# A minibinder against a Thermoplasma sugar fermentation stimulation protein homolog

Target sequence: MRFEGLIGARILKRINRFAVQIDVEGRTELAHLHDPGRLLEIVYPGNEVLVRRTDGPKLKWRIEFGKINGRYVLIDSGLHSDIARRFLPEGAVPEVRVGRKRIDFRYGDDYIEVKGCTLMANGIAMFPDAPTKRGLEHLKTLETLASSGYRSHVMMIITRDDVRCFYPNFETDPKFAEAFLRLVPAYVKAHFLTFGFDGLYLRYAGSIGLCADVGHGTNGRL

Starting binder, 66 residues: MSRRPRRRTRRATLAEAAAIVRRALASGRYSYHSMEFDGRLIIQILDDETGEIVEQIYVNDSRRRR

Backbone model:
Amino acid sequence: MRFEGLIGARILKRINRFAVQIDVEGRTELAHLHDPGRLLEIVYPGNEVLVRRTDGPKLKWRIEFGKINGRYVLIDSGLHSDIARRFLPEGAVPEVRVGRKRIDFRYGDDYIEVKGCTLMANGIAMFPDAPTKRGLEHLKTLETLASSGYRSHVMMIITRDDVRCFYPNFETDPKFAEAFLRLVPAYVKAHFLTFGFDGLYLRYAGSIGLCADVGHGTNGRL
Amino acid sequence: MSRRPRRRTRRATLAEAAAIVRRALASGRYSYHSMEFDGRLIIQILDDETGEIVEQIYVNDSRRRR
């Protein structure tokens, strides 16, 4: 995925979970932060971000990337479904209703829920970065679909490439984490795709597995 | 050129798909990703410099051609 029109900026102050005051080209501006995570390791005063101008009715700037450990990671959850869709078969249907819930994609009898992941500790990618009632509800919907004879998938879009494996975040959301480990892989297939940013392109950097699955994993390599 | 190239889509047998992937990897310019949906193996060939999917391969039934 190619990113054009990115401008370097610095975080001055987080106003709320969706608005950040930035210094861009010597001007103090407000930028939209569209990510549900706490992002404590990225969104702090003095840190570098990459922003783009928007013509939206609200804020005129949008944060796309934040700097951590000498690299830029994508912190725009609005792009996760678009990234995931590139890896899906042609004809996958977006925004599918299942009762009163929505799942991100359907292809035939396959249902795919997409989650973004930026949190890492000691090379372990972790989700969620904030408590997620909706995330748990999506897992339960996927379980119900699997029990009804469908195929259920969770697709983790991991927007960094400095990770070895994935594990659910028990500290932040133990109920989600317990459900994840109970359902994967028995009811839900999990796909953990990693991505790195080079300043112009966000690129697929390989797939990883669960951290508990070590030593013998052949992760679809030739 | 100023336009983004469109990705190619093709159907192939498993043997043909494996040969395409092997050649792509040997060039040092490409990587691949694969997933199975609705009993169909789907392979993407990715340009390592741009991250663009340049080819998507729908794997046919390996026991019969066409």

The target was a sugar fermentation stimulation protein homolog from Thermoplasma. Its site centred on the end of a helix, at Arg86 and Phe87, and the following loop of Leu88, Pro89 and Glu90. Strand residues Tyr107, Ile112 and His153 formed an adjoining patch, with Asp110 and Arg151 at its rim, while Met155, His191, Leu193 and Tyr204 extended the surface along the sheet. The binder met this site mainly with its second, third and fourth strands and nearby loops.

All structures and binding effects described here came from computation, and none was measured. Each candidate was made from the best design so far, the incumbent, and compared with it.

## The flanks of the binder's sheet

The first candidate carried Q56Y, in the binder's fourth strand, where Gln56 only grazed the target's Arg86, Leu88, Pro89 and Glu90. By prediction, Q56Y probably impaired binding, and it was dropped. The tyrosine made a hydrogen bond to the backbone of target Arg86, but binder Arg7 lost its own bond to that backbone. The larger side chain may simply have displaced a useful interaction.

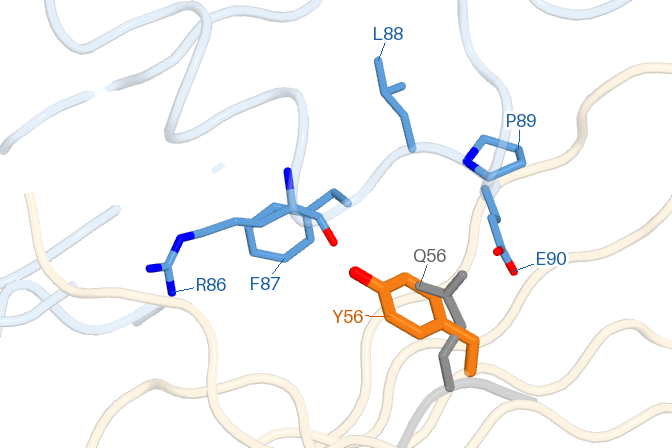
Q56Y beside target Arg86, Phe87, Leu88, Pro89 and Glu90, with the old side chain in gray, the new one in orange and target residues in blue. In every panel, a dashed line is a polar contact in that particular model; some don't hold up in repeat predictions, and the text doesn't count them.

R22E+R40M replaced two binder arginines. Arg22, in the helix, had no lasting contact with the target, and Arg40, in the third strand, brushed target Tyr107. The computed verdict was greatly reduced binding, so the starting design stayed. Met40 packed against Tyr107 and Glu22 remained out of contact, which does not explain the loss. The shift in charge or an effect on the binder's fold could have mattered, but neither mutation was tried alone.

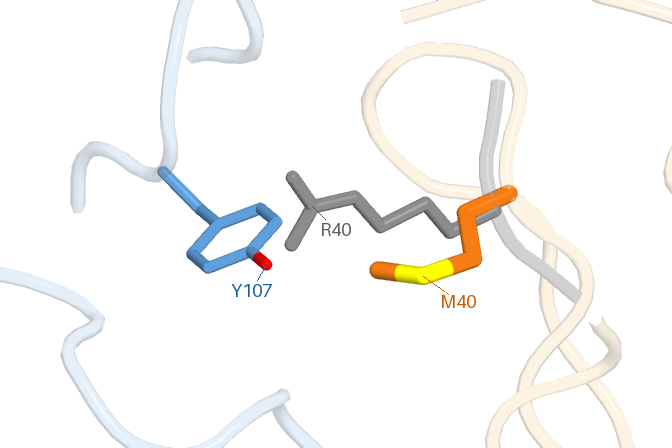
R40M next to target Tyr107.

Y32H changed a second-strand tyrosine that lay at the fringe of target Tyr204. With this mutation, binding was predicted to be comparable, and the incumbent stood. The histidine touched Tyr204 just as lightly, suggesting that this position contributed little to the interface.

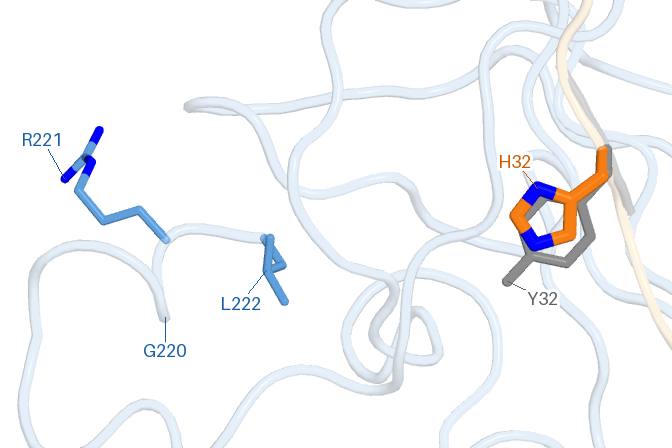
Y32H with target Gly220, Arg221 and Leu222.

T50Y put an aromatic ring in the binder loop where Thr50 rested against target Tyr201. In the model it probably weakened binding, and it was not kept. Tyr50 packed on the same residue and found no new partner. The contacts leave the cost unexplained, though the loop may accommodate a small side chain more easily.

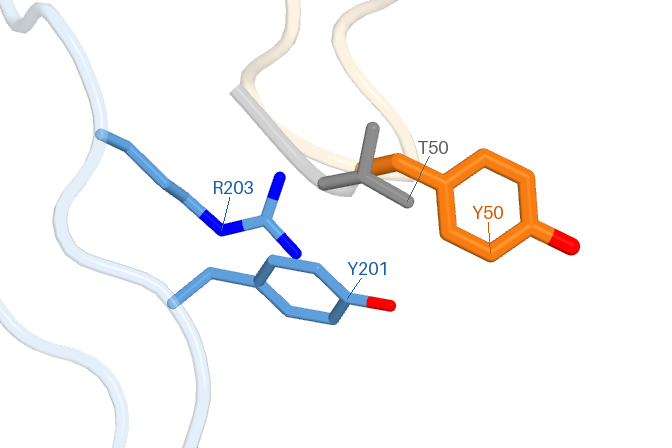
T50Y near target Tyr201 and Arg203.

Y58P removed a fourth-strand tyrosine that lay against target Pro89 and hydrogen-bonded to the backbone of Glu90. The predicted verdict was essentially unchanged binding, and Tyr58 stayed. Pro58 made no persistent contact, but binder Gln56 picked up hydrogen bonds to the target backbone at Leu88 and Glu90. That alternative hold on the same loop may have made up for the missing ring.

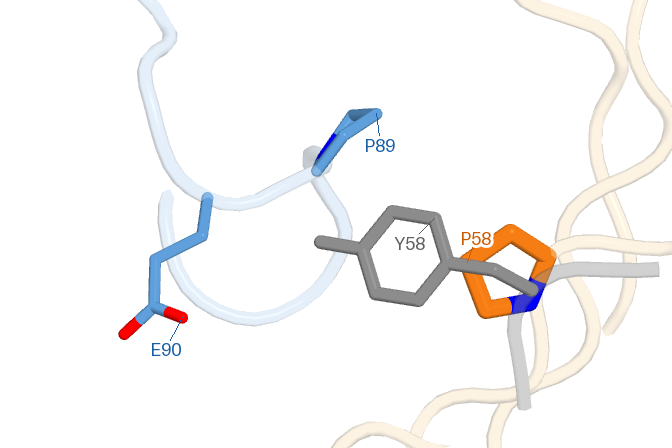
Y58P beside target Pro89 and Glu90.

## The second strand and the turn after it

Y32A+M35R altered binder Tyr32, marginally in touch with target Tyr204, and binder Met35, which packed against target Met155 and His191. With both made, modelled binding came out much the same, and neither was adopted. Ala32 lost contact, while Arg35 lay against target Leu193 and hydrogen-bonded to Tyr204. Among other shifts, binder Arg7 gained a salt bridge to target Glu90, and binder His33 and Leu46 came away from target Phe87. New polar contacts seem to have roughly offset lost packing.

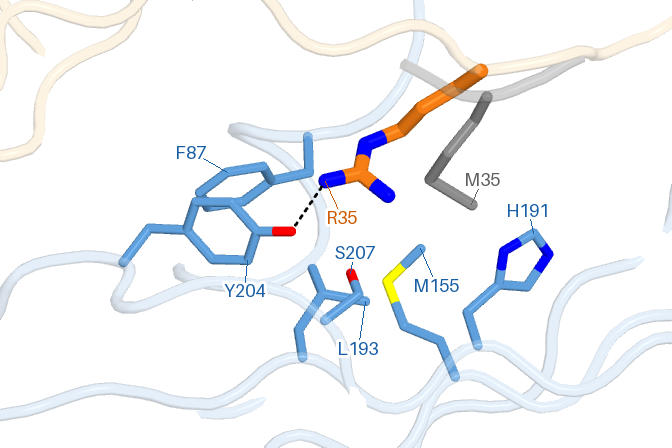
M35R among target Phe87, Met155, His191, Leu193 and Tyr204.

The next candidate was D38Y+Y58N. Binder Asp38 sat against target Tyr107, made a backbone hydrogen bond to Asp110 despite their like charges, and formed a salt bridge with Arg151. Binder Tyr58 still held the target's Pro89 and Glu90. The pair probably impaired binding severely, according to the prediction, and was discarded. The binder could not be placed reliably, so no new contacts could be read. Since position 58 had tolerated proline, D38Y is the likelier cause, although asparagine need not behave like proline.

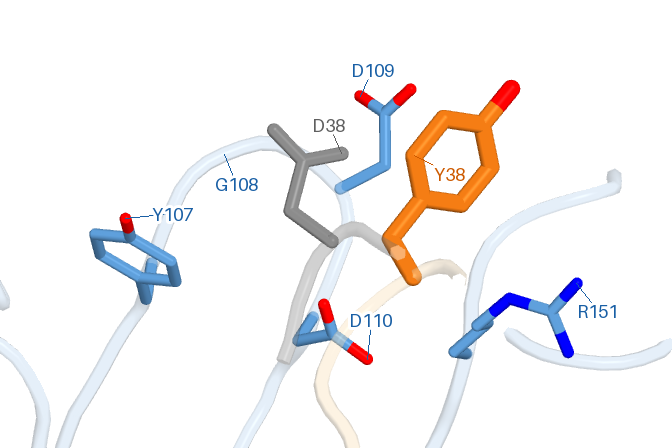
D38Y with target Tyr107, Asp109, Asp110 and Arg151.

D38K, made alone, reversed the charge of that same aspartate beside target Asp110 and Arg151. The computed verdict was reduced binding, and Asp38 was retained. Lysine preserved the packing on target Tyr107 and the backbone bond to Asp110, and it removed the like-charge pairing, but the salt bridge was gone. The attraction to Arg151 was apparently worth more than relief from the neighbouring acid.

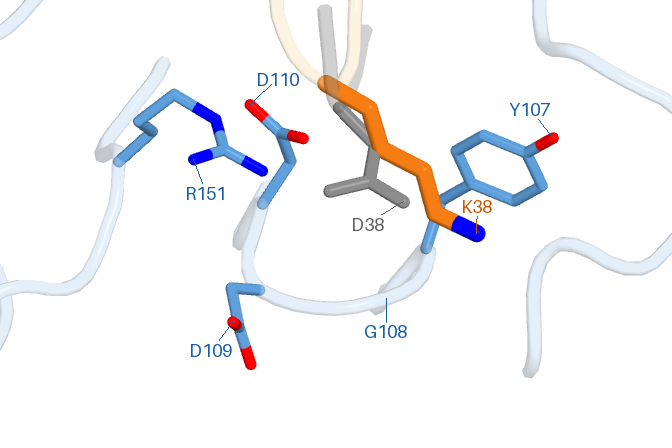
D38K with target Tyr107, Asp109, Asp110 and Arg151.

F37D+E52D introduced aspartate at two binder positions. Phe37 nestled among the target's Leu88, Pro89, Tyr107, Asp110, Ile112 and His153, while binder Glu52 formed a salt bridge with target Arg86. With these mutations, binding was expected to be far poorer, and the incumbent remained. No dependable pose emerged. Burying a carboxylate in a largely nonpolar patch that already borders an acid is costly, which points to F37D, though shortening Glu52 may have contributed.

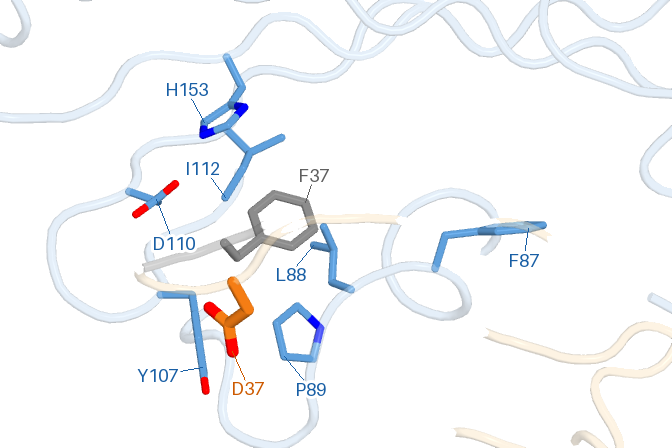
F37D, with the variant laid onto the earlier design's pose, among target Leu88, Pro89, Tyr107, Asp110, Ile112 and His153.

## Around the target's Phe87 and Pro89

Q44N shortened a third-strand glutamine that packed on target Phe87 and hydrogen-bonded to its backbone. By prediction it probably improved binding, and this candidate became the incumbent. Asn44 kept the hydrogen bond without the packing. Elsewhere, binder Pro5 settled against target Arg86, and binder Gln56 bonded to the backbone of target Leu88. An amide shorter by one methylene may have let the binder sit more snugly over the end of the helix.

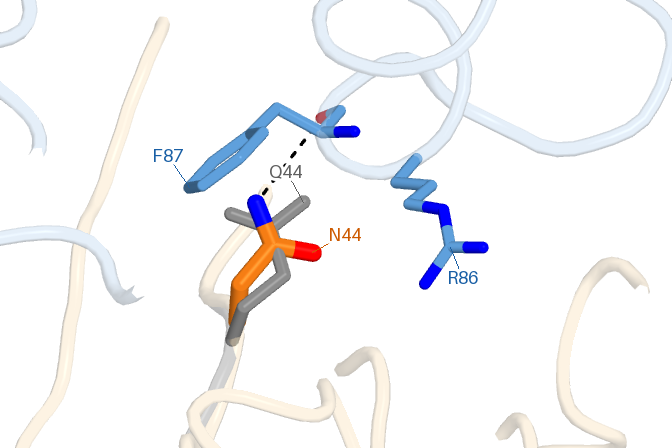
Q44N beside target Arg86 and Phe87.

H33L+I53V was made on that background, in which binder His33 touched target Phe87 and Tyr204, and binder Ile53 touched target Arg86 and Phe87. The predicted verdict was improved binding, and both mutations were carried forward. Leu33 packed on target Phe87, Leu193 and Tyr204, while Val53 kept only Phe87. Binder Met35 and Asn44 also came into contact with that ring. A nonpolar leucine plausibly suited this hydrophobic surface better than histidine, but the gain cannot be assigned to either mutation alone.

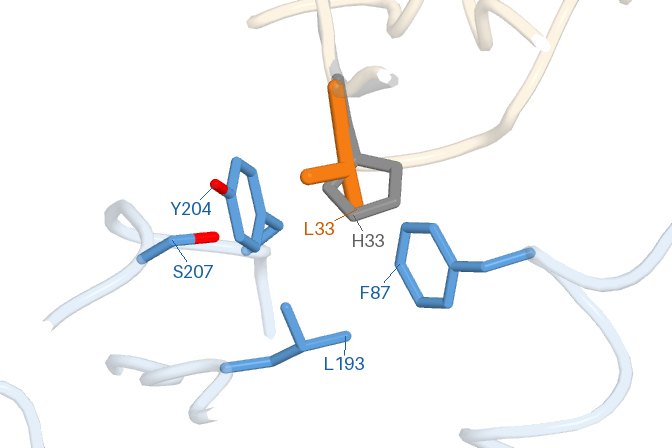
H33L with target Phe87, Leu193, Tyr204 and Ser207.

T9R+F37I changed binder Thr9, which lay against target Glu90 from the first strand, and binder Phe37, then contacting target Leu88, Pro89, Tyr107, Ile112 and His153. With the pair in place, binding was predicted to be poorer, and it was set aside. Arg9 added a salt bridge to Glu90, and binder Glu36 gained one to target Lys189. Ile37 touched target Pro89, Tyr107 and Asp110 but no longer reached Leu88, Ile112 or His153, and binder Met35 left target Phe87. The salt bridges seemingly could not repay the lost packing, suggesting that position 37 needed reach as well as hydrophobicity.

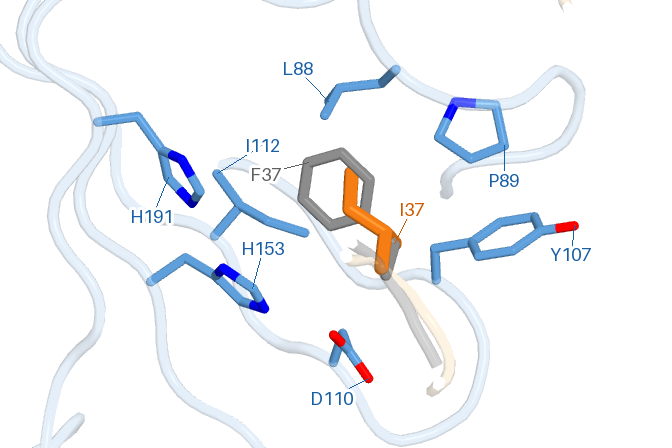
F37I among target Leu88, Pro89, Tyr107, Asp110, Ile112 and His153.

D48N neutralised a binder loop aspartate that made a backbone hydrogen bond to target Arg203. In the model it probably made no difference to binding, and Asp48 stayed. Asn48 only skimmed Arg203, so this peripheral bond appears to have been dispensable.

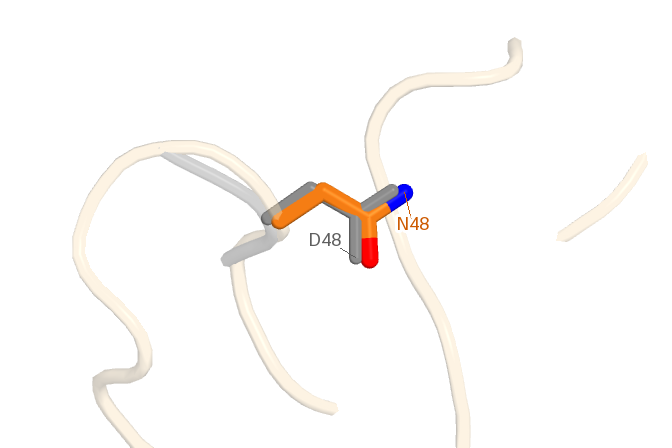
D48N, with no target residue near enough to be drawn.

F37Y+N44R added a hydroxyl to the binder ring lodged by target Leu88, Ile112 and His153, and replaced the asparagine that packed on and hydrogen-bonded to target Phe87. The computed verdict was sharply reduced binding, and the pair was rejected. The complex had no trustworthy arrangement to inspect. A long, charged arginine may have fitted badly where shortening had helped, or the hydroxyl may have lacked room or a partner. This candidate could not separate those explanations.

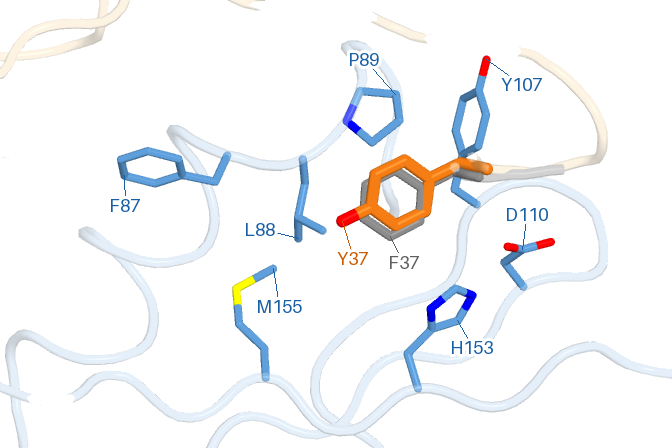
F37Y with target Phe87, Leu88, Pro89, Tyr107, His153 and Met155.

## The binder's amino terminus and sheet face

M1V changed the binder's first residue, which had no settled contact with the target. With valine there, binding was expected to be comparable, and the incumbent was unchanged. Val1 packed against the target's own Met1 and Leu79, but a contact made by a presumably mobile chain end may be worth little.

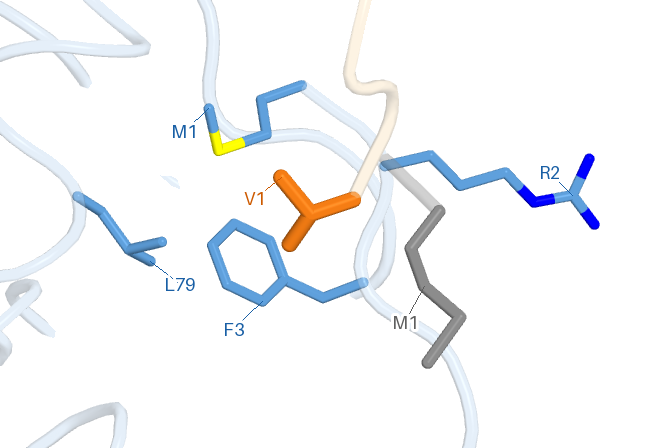
M1V, with the old binder laid onto the new pose, near target Met1, Arg2, Phe3 and Leu79.

R4K+Y58F altered binder Arg4, which lay near the like-charged target Arg85, and binder Tyr58, which packed on target Pro89 and bonded to the backbone of Glu90. The pair probably left modelled binding about where it was, and was not taken up. Lys4 grazed target Arg86. Phe58 lost the hydrogen bond but packed on Pro89 and Glu90, while binder Gln56 gained packing on Pro89 and a bond to the Glu90 backbone. As with Y58P, the glutamine seems to have covered for the tyrosine.

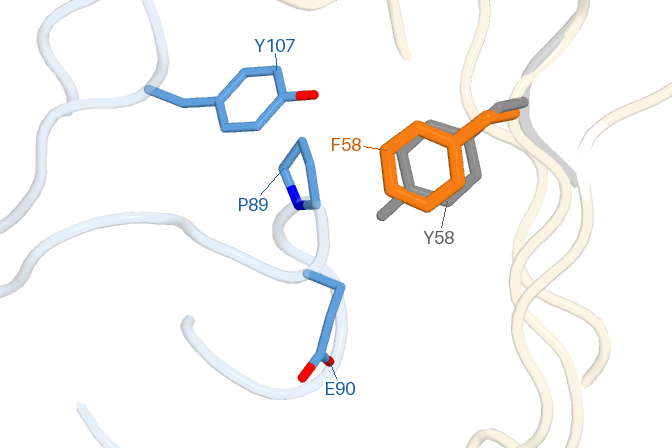
Y58F beside target Pro89, Glu90 and Tyr107.

R4K+L33V combined the same mutation near target Arg85 with a trimming of binder Leu33, which contacted target Phe87, Leu193 and Tyr204. The predicted verdict was little change in binding, so the incumbent held. Lys4 stayed close to Arg85, and Val33 kept Phe87 and Tyr204 while losing Leu193. Nonpolar contact with the aromatic rings may have been enough at this position.

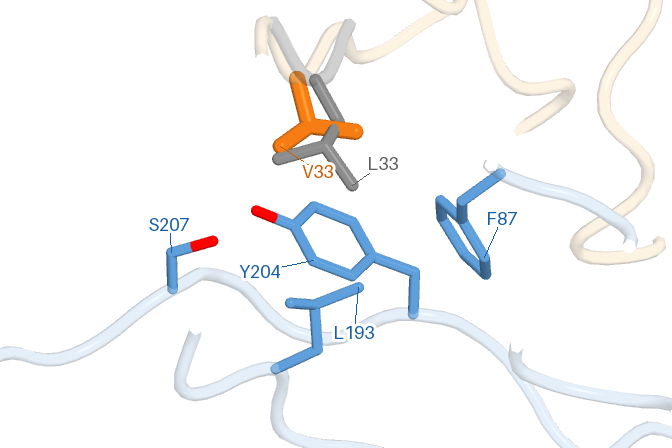
L33V with target Phe87, Leu193, Tyr204 and Ser207.

## The interface as a whole

The best design carried H33L+Q44N+I53V. It was predicted to bind far better than the starting design, and its interface was modelled with confidence.

Final binder: MSRRPRRRTRRATLAEAAAIVRRALASGRYSYLSMEFDGRLIINILDDETGEVVEQIYVNDSRRRR

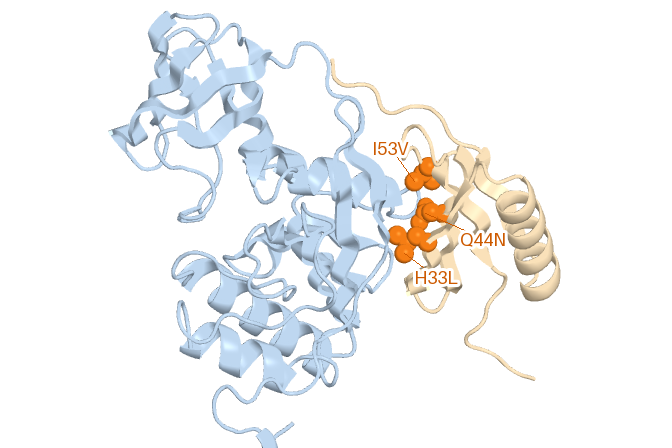
The whole final complex, with the target in pale blue, the binder in pale orange and the side chains changed by H33L+Q44N+I53V as orange spheres.

The predictions favored a binder that covered two neighbouring hydrophobic areas. Around target Phe87 and Tyr204, they favored an aliphatic residue at binder position 33, either leucine or valine, in the company of Met35, Leu46 and Val53. At position 44 they preferred a short amide bonded to the backbone of target Phe87, the only improvement traced to a single mutation. In the patch formed by target Leu88, Pro89, Tyr107, Ile112 and His153, they favored phenylalanine at binder position 37. Every candidate that replaced it fared worse, though each also carried a second mutation. At the rim, they favored aspartate at binder position 38, paired with target Arg151.

The predictions argued against lysine at binder position 38, tyrosine at 50 or 56, and the pair R22E+R40M. Tyrosine at 38 and arginine at 44 were also suspect, on evidence from paired mutations only. Binder positions 1, 4, 32, 48 and 58 accepted some substitutions without gain, and even Met35 could give way to arginine alongside Y32A. Extra contacts at the edges did not by themselves improve predicted binding, which appeared to depend more on close nonpolar packing in the centre, supported by hydrogen bonds to the target backbone at the end of its helix.